# Reading a minibinder's interface with an SCP2 domain

The binder covers a mostly helical surface, with both nonpolar and charged side chains, on an SCP2 domain-containing protein from Bacillaceae.

Target sequence, possibly one domain of the protein: MRERIDRFASEIQNKKHVLLLVNKLELCLKIEAESGTFYLSFKDGRVDFHETCMHAGYTASISGKDALLEQLFDGDLKLRQGVNMNHISTDCPFRSQLVLESLFYLARPLPV

Starting minibinder, 76 residues: MQRVIDLLLEAADQSAAGDNRRAIEILAEAHREIKYLAAHLSPGDTAGRRELAQHRDTVLDLMRNYSLLIWEAENN

A model of the two together, with the target as the first chain:
Amino acid sequence: MRERIDRFASEIQNKKHVLLLVNKLELCLKIEAESGTFYLSFKDGRVDFHETCMHAGYTASISGKDALLEQLFDGDLKLRQGVNMNHISTDCPFRSQLVLESLFYLARPLPV
Amino acid sequence: MQRVIDLLLEAADQSAAGDNRRAIEILAEAHREIKYLAAHLSPGDTAGRRELAQHRDTVLDLMRNYSLLIWEAENN
């Protein structure tokens, strides 16, 4: 789980077309997995991976089984599909869910 | 290429301000610019071709997302 999240944060920084979406995002995302709790902080055009929430601001969460969350971070599962199928639980507003879905999908590792 | 980036950022600003229809119009302009740049790209510029393809993916994805926001506002 930790490995997938770390790769996701790295891919965002390496892909110009994804980084553009981060410039407008301000969110502290809590990820509740079977293997532990993880945090992604989106602020000031940056994404930071933490195992503790570092600031008091806006916080939202996504929850699911490790395998499903790993598919989400790999871009193999779209966030909205996971939520509609009750595989992923979230309290994110709809606009935030769409932005996150774009980030997970566009940051997906490509074979080439 | 900078014009594509500028248009993408402007579209995101319009959507954040609540004008998703305007944001989609701006994305359509970005798509036209991408096609123009692709048609004028040197055959050996594989890095440029990849960058344009990545921006096209972003444009199409955002057009879908902003359309969903319009639908949500009209149906809720």

Every structure and outcome here is computed, and none has been checked by experiment. Each design is made from the incumbent, the best design so far, and compared with it. Mutations are always in the binder, and target residues are labelled as such.

## Design 1: L62I and L68R

What happens when two helix 3 leucines become isoleucine and arginine?

Prediction: The pair is predicted to diminish binding. Neither this design nor the start docks reliably, so contacts cannot say why. The start remains the incumbent.

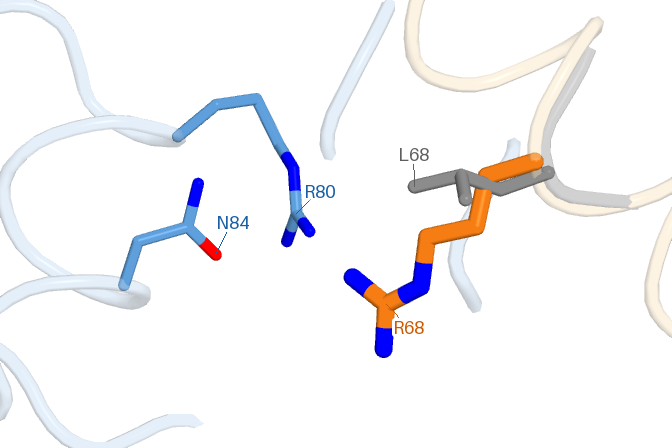
L68R near target R80 and N84, with the old binder overlaid on the new pose; old side chains are gray, new ones orange and target residues blue. Only one of the repeated predictions is pictured each time, with dashes for its possible hydrogen bonds; some don't hold up in repeat predictions, and the text doesn't count them.

## Design 2: L9I and L62A

How about isoleucine in helix 1 together with alanine in helix 3?

Prediction: Binding is expected to diminish. One mutation moves a branch point and the other removes nonpolar bulk, but their effects are entangled. Neither is kept.

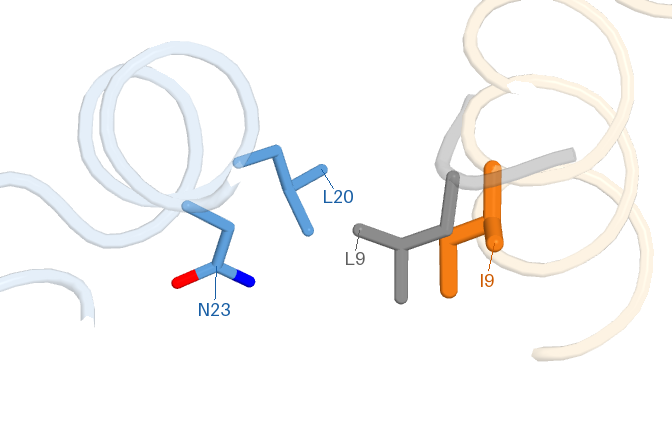
L9I beside target L20 and N23.

## Design 3: L62A

What does the alanine do alone?

Prediction: It too diminishes modelled binding and is dropped. Leucine's bulk may support the fold or the interface, though the binder's placement is too uncertain to tell.

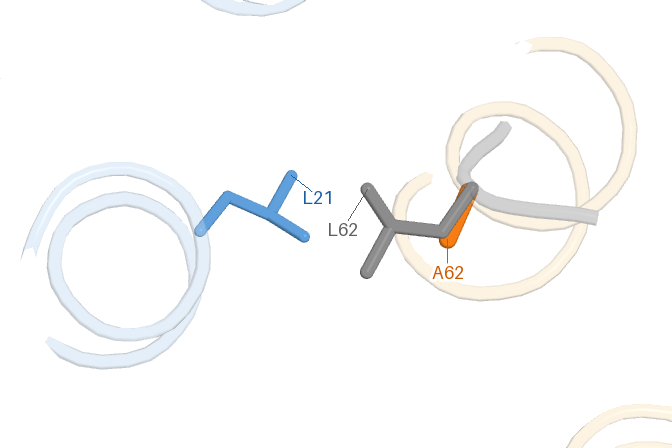
L62A beside target L21.

## Design 4: S15D

Does a negative charge in helix 1 matter?

Prediction: Computed binding stays about level. This design does dock convincingly, with D15 forming a salt bridge and a backbone hydrogen bond to target R95. Those contacts bring no clear advantage, so the incumbent stands.

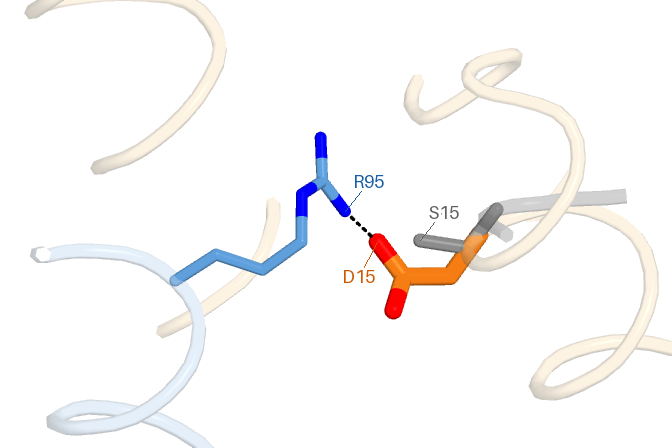
S15D beside target R95.

## Design 5: S15Q and L62Q

What if glutamine takes both positions?

Prediction: Together they are predicted to diminish binding, and both are discarded. Losing leucine 62 may again be costly, but no dependable structure supports this, and S15Q could contribute.

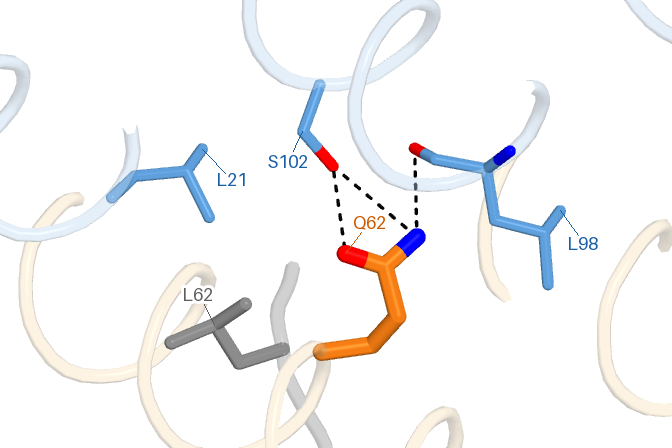
L62Q among target L21, L98 and S102.

## Design 6: L9I and E72F

How does isoleucine 9 fare alongside an aromatic ring late in helix 3?

Prediction: Modelled binding diminishes, leaving the incumbent in place. The docking is too doubtful to offer an explanation.

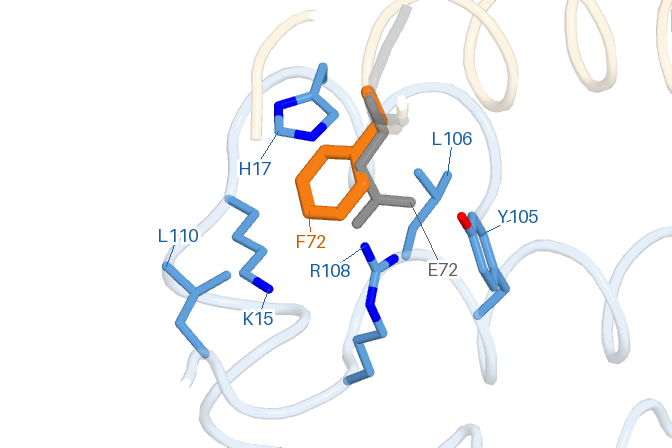
E72F with target K15, H17, Y105, L106, R108 and L110, the old binder overlaid on the new pose.

## Design 7: E72F

And the phenylalanine by itself?

Prediction: This is also expected to diminish binding, so E72 stays. The position may prefer a flexible, charged side chain, although no trustworthy contacts confirm it.

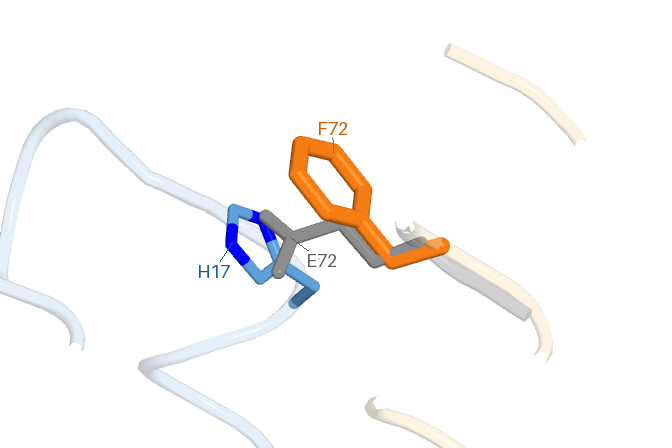
E72F near target H17, the old binder overlaid on the new pose.

## Design 8: L8F

What does a larger nonpolar residue do at position 8?

Prediction: Phenylalanine diminishes computed binding and is set aside. Its rigid ring may fit this part of helix 1 poorly, but the complex remains unresolved.

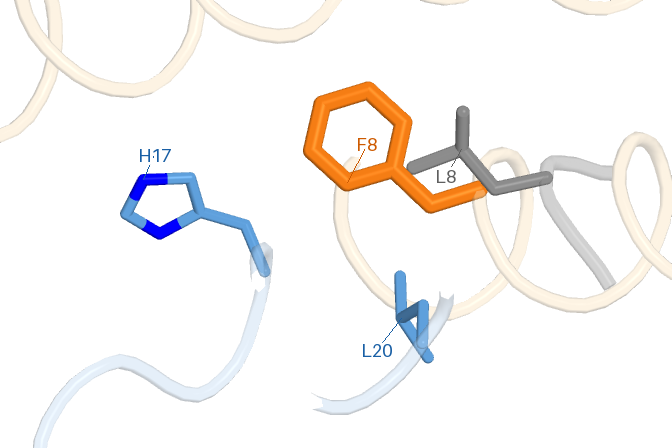
L8F beside target H17 and L20.

## Design 9: S15Y

Suppose serine's hydroxyl moves out onto a ring?

Prediction: Tyrosine is predicted to diminish binding, and serine stays. Size is a possible cause, with no settled geometry to check it against.

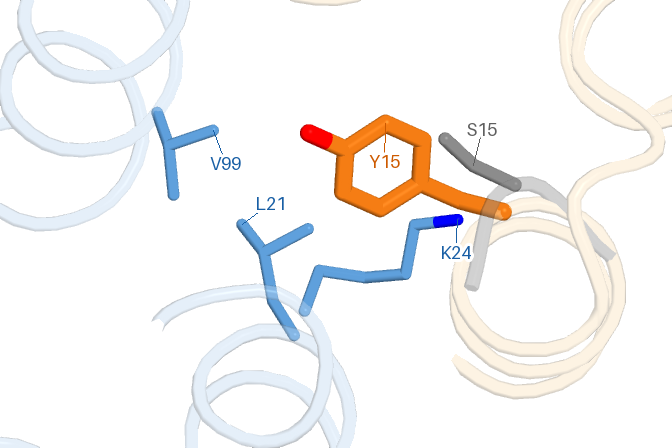
S15Y with target L21, K24 and V99, the old binder overlaid on the new pose.

## Design 10: Q54S

What comes of shortening a polar side chain in helix 3?

Prediction: Expected binding diminishes, so the start is still the incumbent. Serine has less reach and favors helices less than glutamine. Either could matter, as the model locates no reliable contacts.

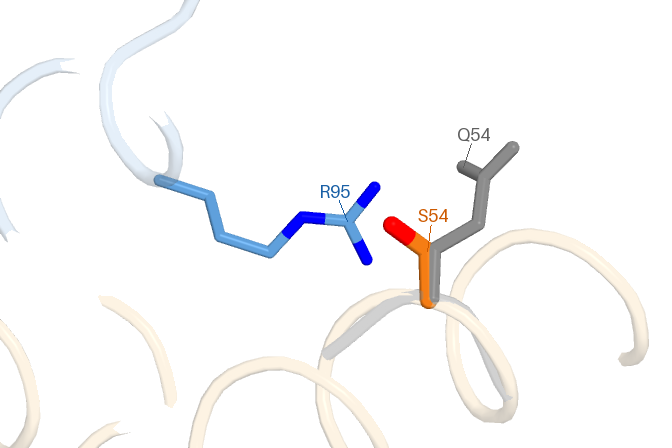
Q54S near target R95, the old binder overlaid on the new pose.

## Design 11: L8I

Does swapping leucine 8 for its isomer make a difference?

Prediction: Isoleucine is predicted to boost binding. The previously uncertain complex becomes well defined, with I8 resting against target L20. Since leucine and phenylalanine are also nonpolar, shape probably decides the matter. This design becomes the incumbent.

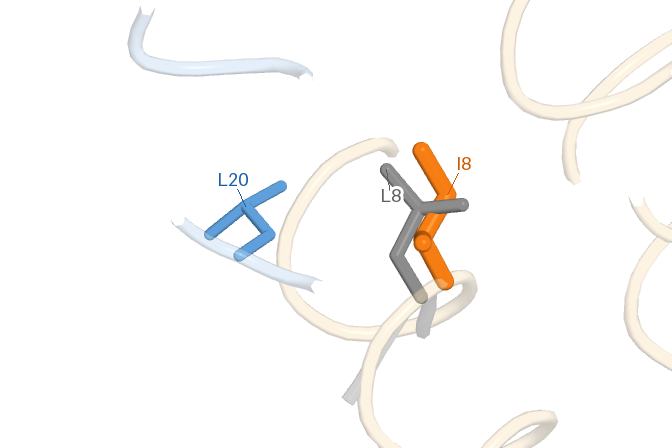
L8I beside target L20.

## Design 12: N65W

What follows when tryptophan replaces an asparagine in helix 3?

Prediction: Modelled binding diminishes sharply. N65 lies against target L98 and hydrogen-bonds to both its backbone and target S102. With tryptophan, the binder no longer docks reliably, perhaps because the bulky ring cannot fit or reproduce those bonds. N65 is retained.

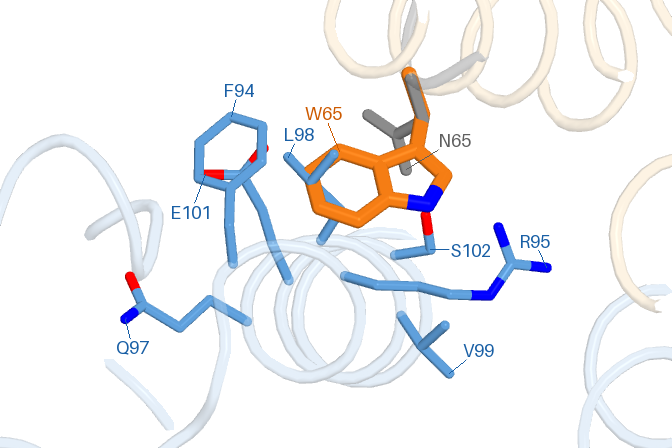
N65W overlaid on the earlier pose, among target F94, R95, Q97, L98, V99, E101 and S102.

## Design 13: D61T

How does neutral threonine compare with aspartate one turn earlier?

Prediction: It is expected to boost binding greatly. D61 touches and hydrogen-bonds to target S102, whereas T61 keeps only the close contact. Shielding a carboxylate from water may cost more than that bond repays.

Elsewhere, the backbone of binder S15 gains a hydrogen bond to target R95, binder T58 replaces L62 against target L21, and binder R64 no longer sits near the like charge of target K78. These shifts may help too. The new incumbent carries L8I and D61T.

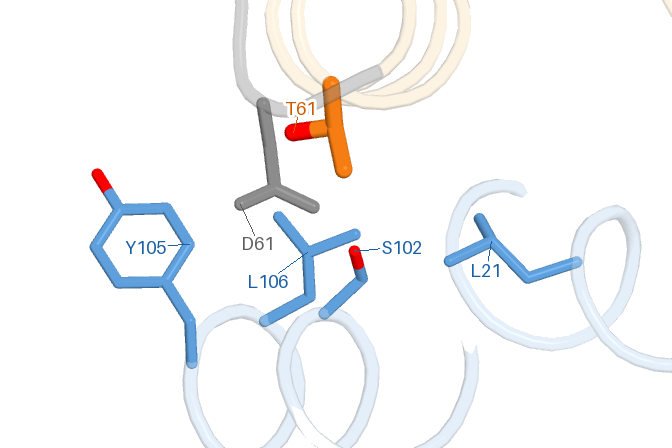
D61T among target L21, S102, Y105 and L106.

## Design 14: N65T

What does threonine do at position 65?

Prediction: Here it is predicted to diminish binding steeply. T65 still meets target L98 and bonds to target S102, but loses the hydrogen bond to the target's L98 backbone, suggesting that asparagine's reach matters. Binder L62 also replaces T58 against target L21. A new salt bridge from binder D57 to target R108 does not compensate, and N65 stays.

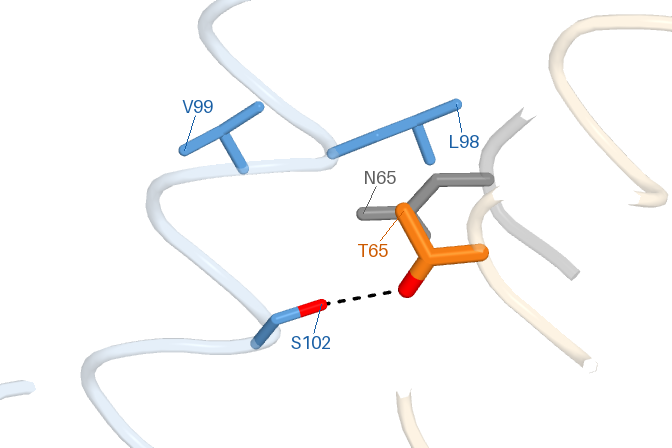
N65T beside target L98, V99 and S102.

## Design 15: H55K

What if a histidine ring in helix 3 gives way to lysine?

Prediction: Computed binding diminishes markedly. H55 nestles against target H17, which K55 only grazes, and binder S15 loses its backbone bond to target R95. A compact ring seems to suit this spot better than a flexible, charged chain. The incumbent holds.

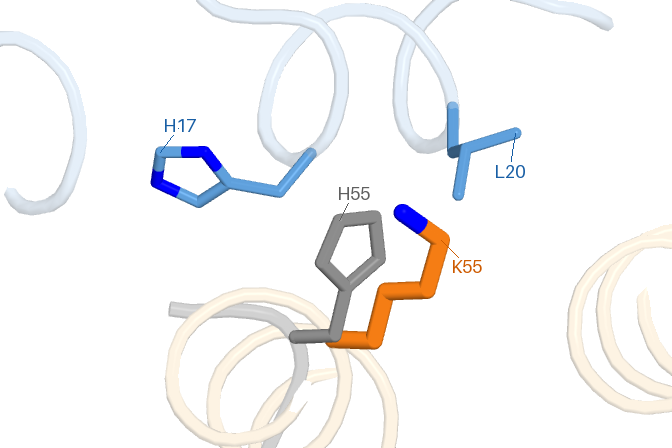
H55K beside target H17 and L20.

## Design 16: A16D

How does aspartate fare at position 16 in helix 1?

Prediction: Binding is expected to be essentially unchanged. Alanine just brushes target R95, while aspartate forms a salt bridge with it. Competition from water may offset the attraction. The mutation is not carried forward.

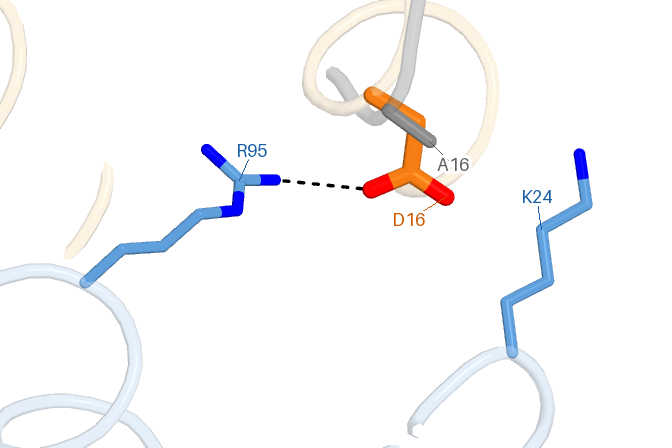
A16D beside target K24 and R95.

## Design 17: L69E

And glutamate in place of leucine 69?

Prediction: This greatly diminishes modelled binding. From helix 3, L69 presses against target F94, R95 and L98. Of these, E69 keeps only the arginine, adding a salt bridge, while binder N65 loses its bond to the target's L98 backbone. The charge pair apparently cannot replace broad nonpolar contact, so leucine remains.

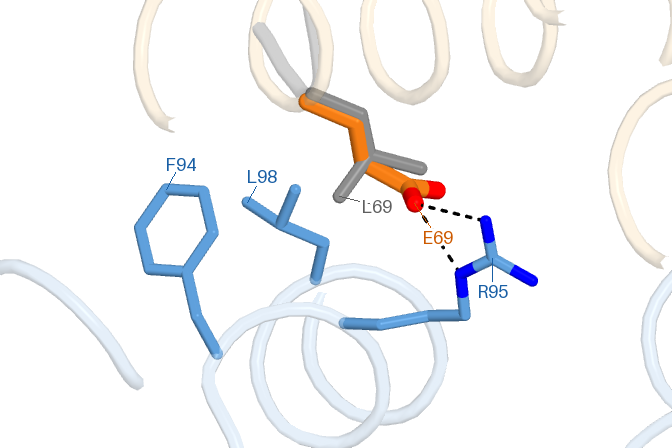
L69E among target F94, R95 and L98.

## Design 18: Q54E and T61V

What results from adding a charge at 54 while exchanging a hydroxyl for a methyl at 61?

Prediction: The pair is predicted to boost binding, and both mutations join the incumbent. Residue 54 still contacts target H17, and residue 61 target S102, so the contacts do not explain the gain. Valine fits the idea that position 61 prefers low polarity, but neither mutation can be credited alone.

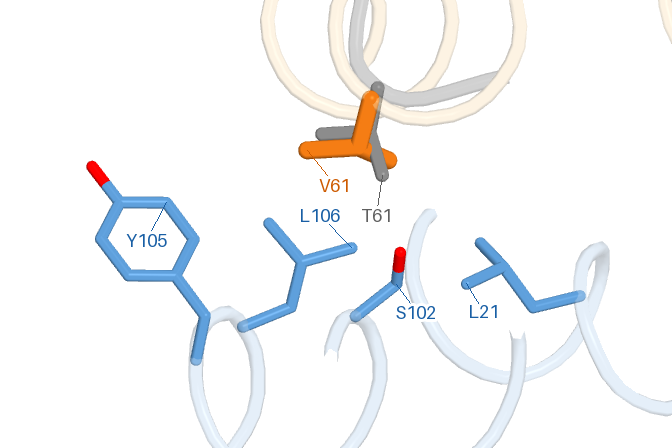
T61V among target L21, S102, Y105 and L106.

## What this target wants

Design 18 is the best overall, with far better predicted binding than the start and a confidently modelled interface. Its net mutations are L8I, Q54E and D61V.

Final sequence: MQRVIDLILEAADQSAAGDNRRAIEILAEAHREIKYLAAHLSPGDTAGRRELAEHRDTVLVLMRNYSLLIWEAENN

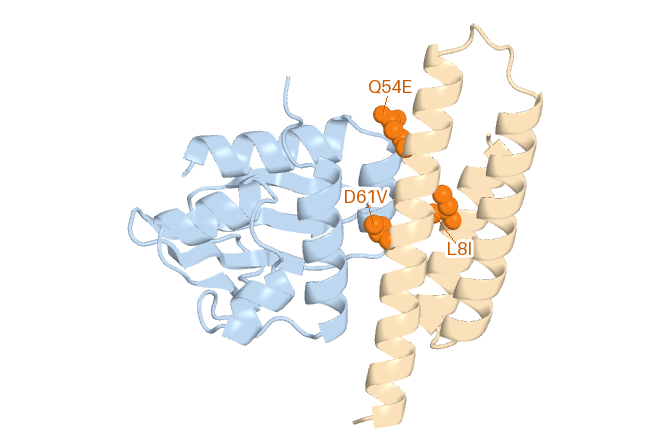
The final complex, with the target pale blue, the binder pale orange and side chains that differ from the start as orange spheres.

On binder helix 1, the predictions favor isoleucine at 8 against target L20. In the final model, binder L9 meets target L20 and N23, binder D13 pairs with target K24, and the binder's small S15 hydrogen-bonds to target R95.

On helix 3, they favor histidine at 55 against target H17, a small, uncharged, branched residue at 61 against target S102, and asparagine at 65 to bridge the target's L98 backbone and S102. Leucine at 69, alongside binder L68, covers target F94 and L98. Further contacts join binder E54 to target H17, binder T58 to target H17 and L21, binder R64 to target E101, and binder E72 to target F94.

The predictions argue against the aromatic residues tried at binder positions 8, 15, 65 and 72, against shortening 54, 62 or 65, and against lysine at 55 or aspartate at 61. Added salt bridges to target R95 bring no computed gain, and the one that sacrifices leucine 69 comes with a heavy loss. Close fit and well-placed hydrogen bonds appear to count for more than extra charge pairs.